The surface covered here is a mixed patch on a thermonuclease family protein from Bacillus cereus (the chain shown may be one domain of it). Strands and a loop offer aromatic and aliphatic side chains, while helices on either side add acidic and basic ones. The binder is a nanobody, which meets this patch with all three CDR loops. Everything below is computed, not measured: structures and outcomes alike come from a model's judgement of the interface.

Target sequence: MDGDTIIVDNKGQEKKVRMLLLDTPESVKPNEAPMPYRKEASHYTKQLLEGKTVELVYDKGQKQDHYQRDLAYVFLNRKCVESEILREGLGVVRYVKEPNTTLYEDFKQAQEEEKKEKKGVWSKNGYVTQKGKETSYN
Starting binder sequence: QVQLVESGGGLVQAGGSLRLSCAASRSKNIGTYMGWYRQAPGKQRELVADINIFGRTNYADSVKGRFTIARDNAKNTAYLQMNSLKPEDTAVYYCNAVFAAYSPGDLWGQGTQVTVSS

This is the structural model for those sequences.
């Protein structure tokens, strides 16, 4: 499990969920240094969600990727988990592909607020690049 | 900033109906949940109904079958149709909307009095 992917128990079955519109720093190949903020993002998501019941909210498009992960927004007590991660500066808005884009404007707004405050990933000069609707790590 | 504009309350006889509306004005952002809570004097505020951005609904047991929540995403507005009203439904009804774009994301309306007479 990393910062943008979680495993949930759905009626006794494990289900992998990939959070829509979000990319957190993740592990690189075994022989490469970890991306900055990878552990912080992973810990934040784990601490926020471990042992909790979440609601999965599917958008209008594809419901699973080819790795059999559900593609969904994740809510805890009616709070959108993706937006909480973005506000901590531990992820960026990425993988913006219609029609799974209903919350894009909302997530972008949250990201831009944290960019202005240079929080988390935004505090490292040159680490994050924005191009069009996509945000990525260098 | 976003404001919740409420309407539709009032006084009604038992067995009657009211329709509450709640619009999120001046926002490009869409409420991820919209709904109503109610509070009678001396009681804690309780959920009445909510509806998520894609139409999944949740109702308090005390209103199931009598109340219907709906939303119009183009207008960023939720509606609560309250049928077969009982004196026990008398309360101040507060619109609530949750936004992913804001922190804190919860916004509350001013409240609308609903009074059901015997």
């Amino acid at each position: 499990m990393d910062g943008d992917t979680i495993i949930v128990d759905n009626k006794g079955q494990e289900k992998k969920v990939r959070m829509l519109l979000l990319d957190t720093p993740e592990s690189v190949k075994p022989n490469e240094a970890p991306m900055p903020y990878r552990k912080e993002a992973s810990h934040y998501t784990k601490q926020l969600l471990e042992g909790k019941t979440v609601e999965l909210v599917y958008d209008k498009g594809q419901k699973q990727d080819h790795y059999q992960r559900d593609l969904a927004y994740v809510f805890l007590n009616r709070k959108c988990v993706e937006s909480e991660i973005l506000r901590e500066g531990l992820g960026v808005v990425r993988y913006v592909k219609e029609p799974n884009t209903t919350l894009y404007e909302d997530f972008k707004q949250a990201q831009e607020e944290e960019k202005k405050e240079k929080k988390g990933v935004w505090s490292k000069n040159g680490y994050v690049t924005q191009k069009g609707k996509e945000t990525s790590y260098n | 900033q976003v404001q919740l504009v409420e309407s539709g309350g009032g006084l009604v006889q038992a067995g009657g109906s009211l329709r509450l509306s709640c619009a999120a004005s001046r926002s490009k952002n869409i409420g991820t949940y919209m709904g109503w809570y109610r509070q009678a004097p001396g009681k804690q505020r309780e959920l009445v109904a909510d509806i998520n951005i894609f139409g999944r609904t949740n109702y308090a047991d005390s209103v199931k079958g009598r109340f219907t929540i709906a939303r119009d995403n183009a207008k960023n507005t939720a509606y609560l149709q309250m049928n077969s009203l009982k004196p026990e439904d008398t309360a101040v009804y507060y619109c609530n909307a949750v936004f992913a774009a804001y922190s804190p994301g919860d916004l509350w309306g001013q409240g609308t009095q609903v009074t059901v007479s015997s």

Numbers count along each chain as shown, not by an antibody scheme. On the target, E55, V57, Y73 and F75 lie in strands, R78, T102 and L103 in loops, and R87, D106, F107 and Q109 in helices. In the starting model, binder D50 and R56 form salt bridges with target R78 and E55. Binder I53 and F54 lie over the strand and loop side, and CDR3 runs along the helices near R87.

### Design 1: all three loops

The edit is I30→Y/N52→W/A100→P/Y102→P. In the starting binder, I30 (CDR1) lightly meets target L103 and D106, and N52 (CDR2) lightly meets E55 and V57. In CDR3, A100 makes a backbone hydrogen bond to R87 and packs against F107, while Y102 grazes R87 and Q109. Benchmarked against the starting binder, this variant is predicted to rank far lower for binding, so the start remains the best design so far. The model finds no reliable placement for the edited residues. Two prolines may stiffen CDR3 unfavorably, but the edits cannot be separated.

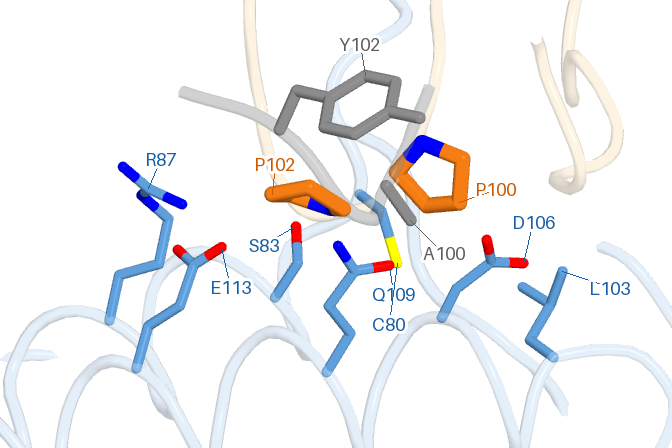
Close-up of A100→P and Y102→P near target R87, D106 and Q109, with the old side chains gray, the new ones orange and the target's residues blue. The close-ups each come from a single predicted structure, whose polar contacts are dashed; some don't hold up in repeat predictions, and the text doesn't count them.

### Design 2: CDR1, CDR2 and CDR3

The edit is T32→D/D50→E/A101→L/Y102→P. T32 packs against target F75 and L103, and D50 holds its salt bridge with R78. A101 makes a backbone hydrogen bond to R87 and lies against D106; Y102 touches R87 and Q109 lightly. Carrying these edits, the binder is predicted to bind far worse than the best design so far, which stays unchanged. Again no dependable pose emerges. One possible cause is D32, which brings a charge to the greasy surface of F75 and L103, though any of its partners may share the blame.

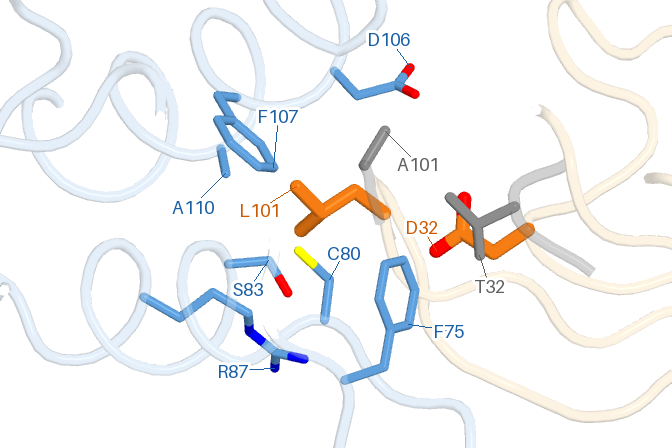
Close-up of T32→D and A101→L, with target F75, R87 and D106 among the residues drawn.

### Design 3: charge changes in three loops

The edit is Y33→K/D50→Y/A101→V/Y102→R. Y33 hydrogen bonds to target E55 and packs on F75 and R78, while D50 pairs with R78. A101 and Y102 have the contacts described above. The variant is annotated, by prediction, as strongly affinity-lowering, and the starting binder is kept. No new contact can be read with confidence. Tyrosine at 50 cannot supply the negative charge that faces R78, a likely but unisolated part of the loss.

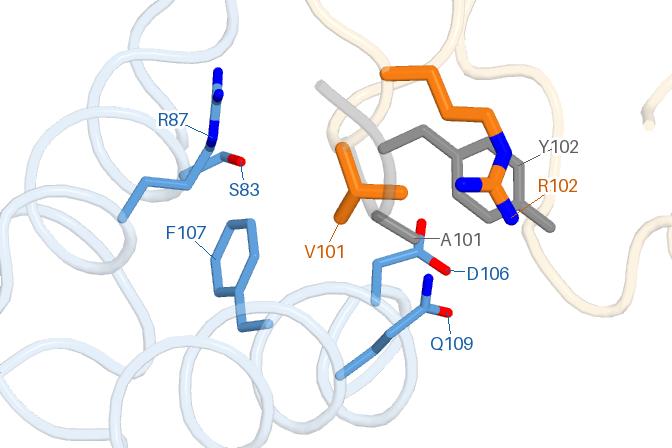
Close-up of A101→V and Y102→R, with target R87, D106 and Q109 among the residues drawn.

### Design 4: a single edit in CDR2

The edit is F54→G. F54 spreads over target V57, Y58, D59, K60, Y73 and T102. The complex between the target and this variant is predicted to be tighter than with the starting binder, so G54 is carried forward in the new best design so far. G54 makes only slight contact with V57. Elsewhere, I30 now packs on T102 and makes a backbone hydrogen bond to D106. The contacts lost at 54 do not explain the gain; perhaps the smaller residue lets the neighboring loops settle better.

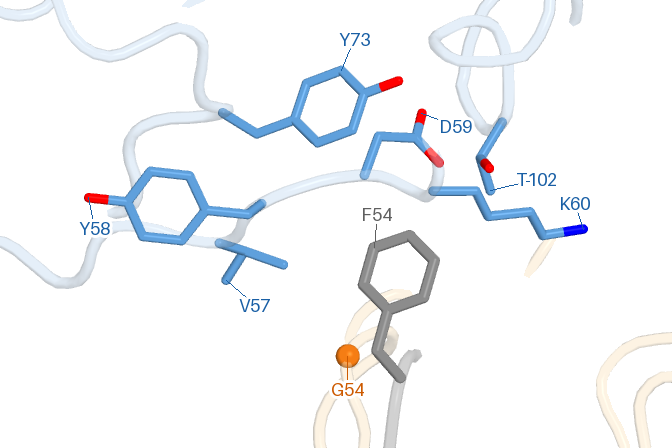
Close-up of F54→G, with target V57, Y58, D59, K60, Y73 and T102.

### Design 5: CDR1 plus position 54

The edit is I30→V/T32→N/Y33→D/G54→V. I30 has its newer contacts with T102 and D106, T32 packs on F75 and L103, Y33 bonds to E55 and packs on F75 and R78, and G54 grazes V57. The prediction for this binder is that the edits make it bind the target far worse, and the best design so far stays. The model offers no trustworthy pose. D33 would put a negative charge where Y33 met the like-charged E55, a plausible contributor among the four edits.

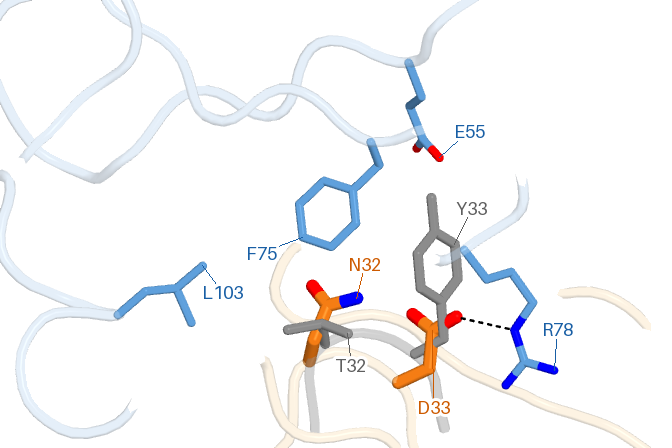
Close-up of T32→N and Y33→D, with target E55, F75, R78 and L103.

### Design 6: hydrophobic swaps

The edit is G31→A/I53→M/G54→F/F99→W. G31 and F99 have no steady target contact, I53 packs on T102 and L103, and G54 lightly meets V57. This variant is likely, by prediction, to bind about as well as the best design so far, which is retained. M53 packs on Y73 and L103, and F54 regains V57, Y58, D59, K60 and T102. CDR1 pays: K28 leaves E105, N29 loses its hydrogen bond to Q109, and I30 loses its backbone bond to D106. These gains and losses may cancel.

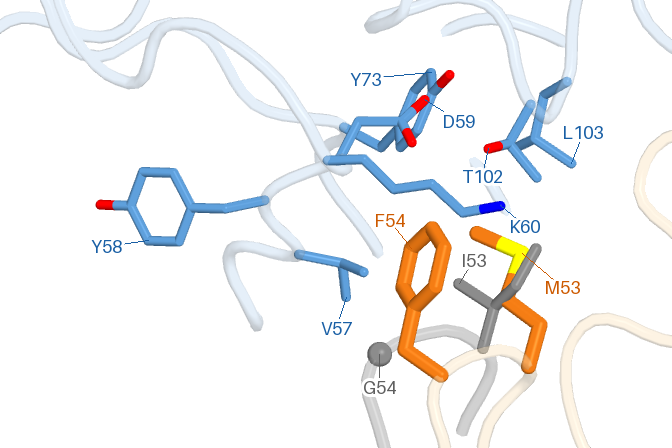
Close-up of I53→M and G54→F, with target V57, Y73, T102 and L103 among the residues drawn.

### Design 7: CDR1 and CDR3

The edit is N29→R/Y33→F/A101→L/S103→G. N29 hydrogen bonds to D106 and Q109, and Y33 bonds to E55 while packing on F75 and R78. A101 makes its backbone bond to R87 and packs on D106 and Q109; S103 packs on R87. Benchmarked against the best design so far, this variant is predicted to rank far lower, and it is set aside. R29 keeps only packing on D106. F33 still packs on E55, V57, F75 and R78, but without a hydroxyl it cannot keep the hydrogen bond. L101 adds A110 yet loses the bond to R87, and G103 touches nothing steadily. The lost polar contacts probably outweigh the added packing.

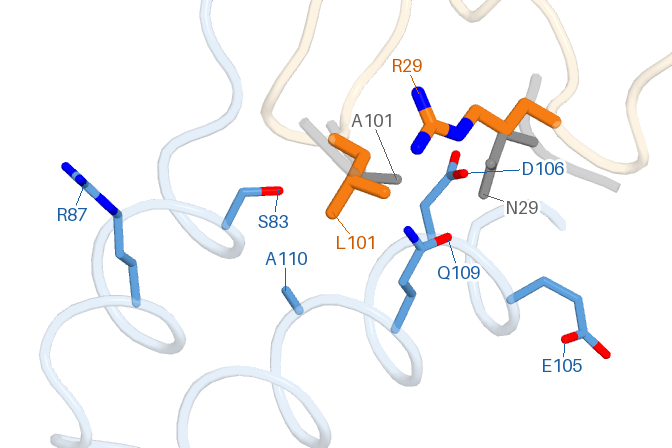
Close-up of N29→R and A101→L, with target R87, D106, Q109 and A110 among the residues drawn.

### Design 8: CDR1, CDR2 and CDR3

The edit is N29→L/G31→A/I53→F/S103→R. N29 hydrogen bonds to D106 and Q109, G31 has no steady contact, I53 packs on T102 and L103, and S103 packs on R87. Carrying these edits, the binder is predicted to bind better than the best design so far. All four join G54 in the new best. F53 now packs on V57, Y73, F75, T102 and L103, while L29 trades its hydrogen bonds for packing on E105 and D106. R103 packs on R87 despite the like charge. The larger aromatic at 53 is a reasonable source of the gain, but the credit is shared.

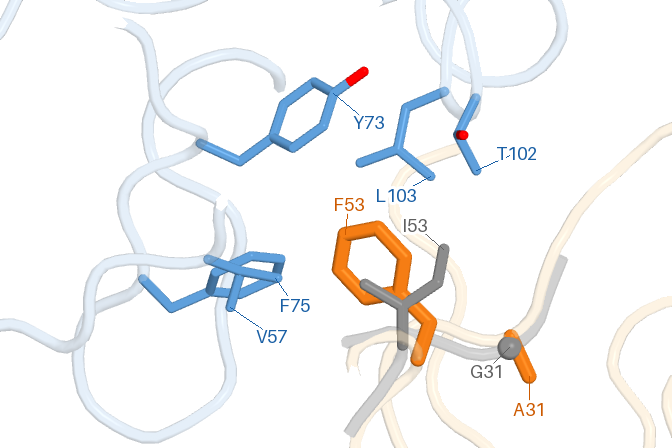
Close-up of G31→A and I53→F, with target V57, Y73, F75, T102 and L103.

### Design 9: position 53 and CDR3

The edit is F53→M/F99→W/A101→V/R103→S. F53 covers V57, Y73, F75, T102 and L103, and F99 grazes D106. A101 has its backbone bond to R87 and packing on D106 and Q109; R103 lies on R87. The variant is annotated as strongly affinity-lowering by prediction, so the best design so far stands. M53 no longer reaches F75 or T102, V101 keeps only D106, W99 still grazes D106, and S103 lightly meets E84 and R87. Contacts from K28, I30 and A100 also go. Losing the aromatic ring at 53 may contribute, alongside the changes in CDR3.

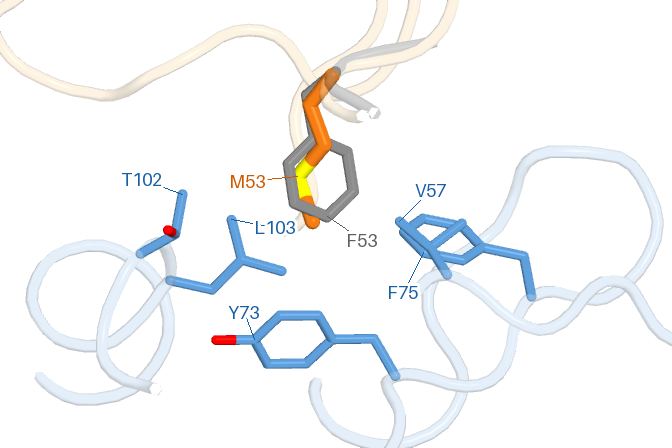
Close-up of F53→M, with target V57, Y73, F75, T102 and L103.

### Design 10: a single edit at 100

The edit is A100→T. A100 packs on C80 and F107 and makes a backbone hydrogen bond to S83. The complex with this variant is predicted to be less tight than with the best design so far, which is kept. T100 adds a side-chain bond to S83 and a backbone bond to R87, and packs on S83, D106 and F107. Yet Y33 loses its hydrogen bond to E55 and its packing on F75. The bulkier side chain may win local contacts at the expense of CDR1.

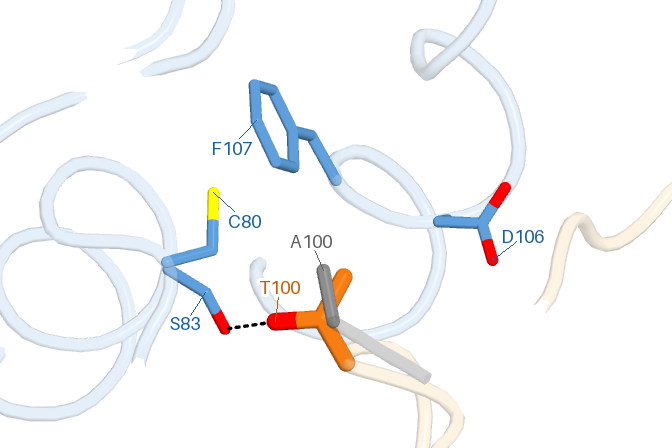
Close-up of A100→T, with target C80, S83, D106 and F107.

### Design 11: a single edit at 102

The edit is Y102→L. Y102 only grazes R87 and Q109. The prediction for this binder is that the edit makes it bind the target worse, and Y102 stays in the best design so far. L102 gains a backbone hydrogen bond to R87, and L29 reaches Q109, but A100 loses its packing on F107. Leucine lacks tyrosine's ring and hydroxyl, which may matter more than the light contact suggests.

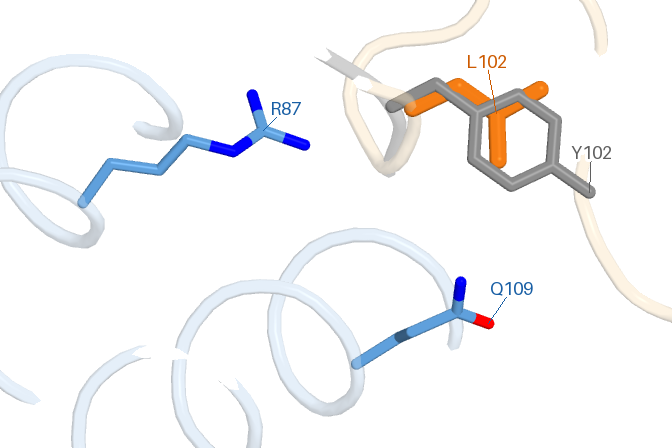
Close-up of Y102→L, with target R87 and Q109.

### Design 12: a return to four starting residues

The edit is L29→N/F53→I/G54→F/R103→S. L29 packs on E105 and D106, F53 covers its five target residues, G54 grazes V57, and R103 lies on R87. This variant is likely, by prediction, to bind less avidly than the best design so far, which is unchanged. N29 recovers hydrogen bonds to D106 and Q109, and F54 again spreads from V57 to T102. I53, however, only brushes T102 and L103. S103 still packs on R87, and A100 gains a backbone bond there, while K28 and I30 lose contacts. The smaller, non-aromatic I53 is a likely part of the loss.

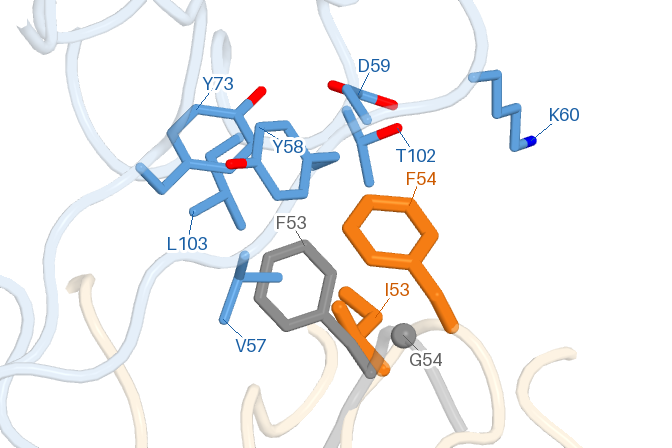
Close-up of F53→I and G54→F, with target V57, Y73, T102 and L103 among the residues drawn.

### Design 13: a single edit at 103

The edit is R103→S. R103 packs on R87, its like-charged neighbor. Benchmarked against the best design so far, this variant is predicted to rank equally for binding, and R103 is retained. S103 still packs on R87, and the backbones of A100 and Y102 gain hydrogen bonds to it. Arginine probably gains little beside another positive charge, so its removal costs little.

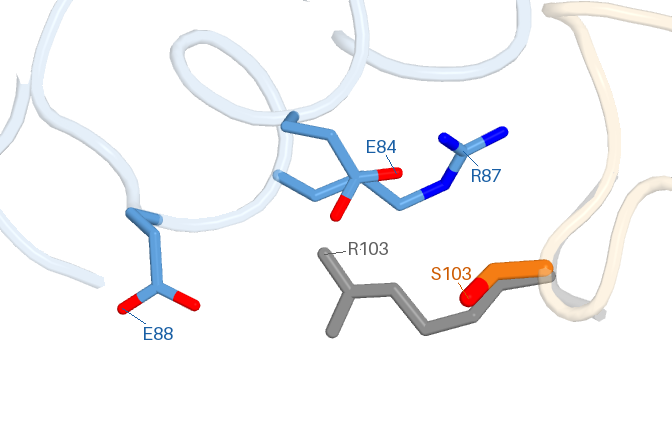
Close-up of R103→S, with target E84, R87 and E88.

### Design 14: position 102 again

The edit is Y102→S. Y102 again starts from light contact with R87 and Q109. Carrying this edit, the binder is predicted to bind worse than the best design so far, which remains in place. S102 grazes R87 alone; A100 gains a backbone bond to R87, but R103 no longer packs there. Like leucine, serine lacks the aromatic ring, though the modest contacts do not fully explain the drop.

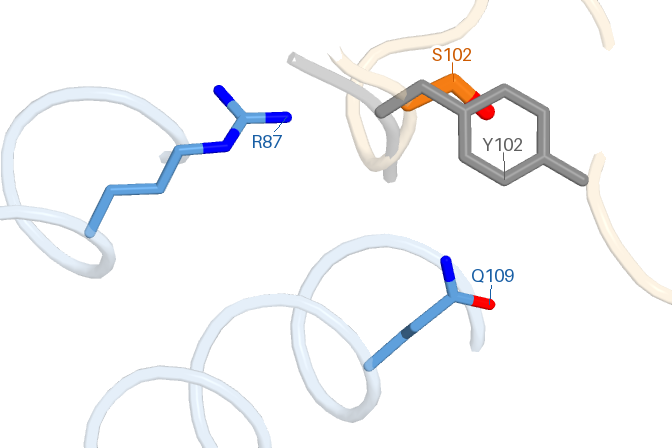
Close-up of Y102→S, with target R87 and Q109.

### Design 15: CDR1 and position 103

The edit is L29→A/I30→K/Y33→V/R103→Q. L29 packs on E105 and D106, I30 packs on T102 with a backbone bond to D106, Y33 bonds to E55 and packs on F75 and R78, and R103 lies on R87. The variant is annotated as strongly affinity-lowering by prediction and is not carried forward. A29 barely reaches D106. K30 packs on T102 and L103 and keeps its backbone bond, and Q103 stays on R87. V33 keeps only R78: its side chain cannot hydrogen bond to E55, a probable contributor to the loss.

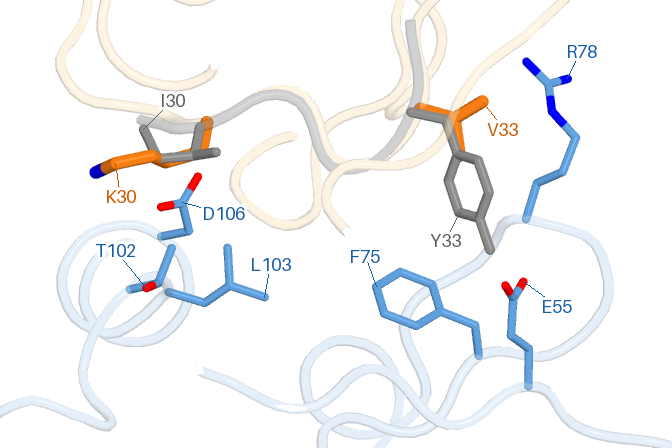
Close-up of I30→K and Y33→V, with target E55, F75, R78, T102, L103 and D106.

### The overall best

The overall best is design 8, which carries N29→L/G31→A/I53→F/F54→G/S103→R relative to the start. It is predicted to bind far better than the starting binder.

Final binder sequence: QVQLVESGGGLVQAGGSLRLSCAASRSKLIATYMGWYRQAPGKQRELVADINFGGRTNYADSVKGRFTIARDNAKNTAYLQMNSLKPEDTAVYYCNAVFAAYRPGDLWGQGTQVTVSS

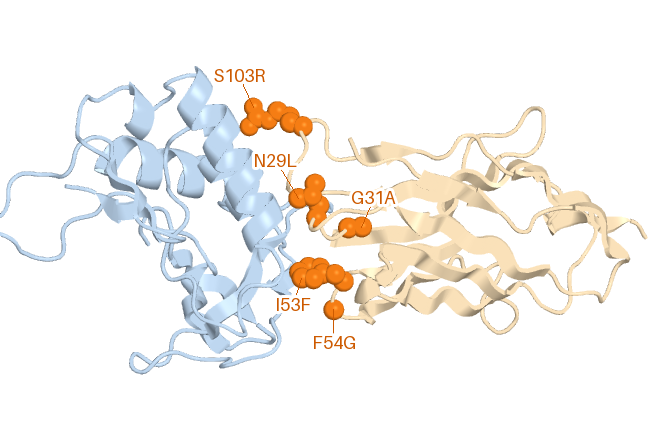
The whole final complex, with the target pale blue, the binder pale orange and the side chains that differ from the start shown as orange spheres.

### What this target wants from a binder

The predictions favor a large aromatic at binder position 53, over target V57, Y73, F75, T102 and L103. Methionine and isoleucine fared worse there than phenylalanine, though always alongside other edits. Next door, glycine at 54 is favored over phenylalanine in the one direct comparison.

Position 33 appears to need tyrosine's ring and hydroxyl together, for F75, R78 and E55. Lysine, aspartate, phenylalanine and valine all appeared in much weaker designs, never alone. Acidic D50 suits R78, and basic R56 suits E55, but D50 was changed only in groups and R56 never was. At 32, threonine fits beside F75 and L103; aspartate and asparagine appeared only in failing groups.

In CDR3, alanine is favored at 100, where threonine alone did worse, and probably at 101, where leucine and valine came only in poor combinations. Tyrosine at 102 is worth keeping: leucine and serine each lowered the prediction on their own. Position 103 is tolerant, with arginine and serine predicted equal. Position 29 is less settled, since leucine's gain came in company.

What to avoid, then, is trading away the polar partners of E55 and R78, shrinking the aromatic at 53, or enlarging A100 for the sake of extra local contacts.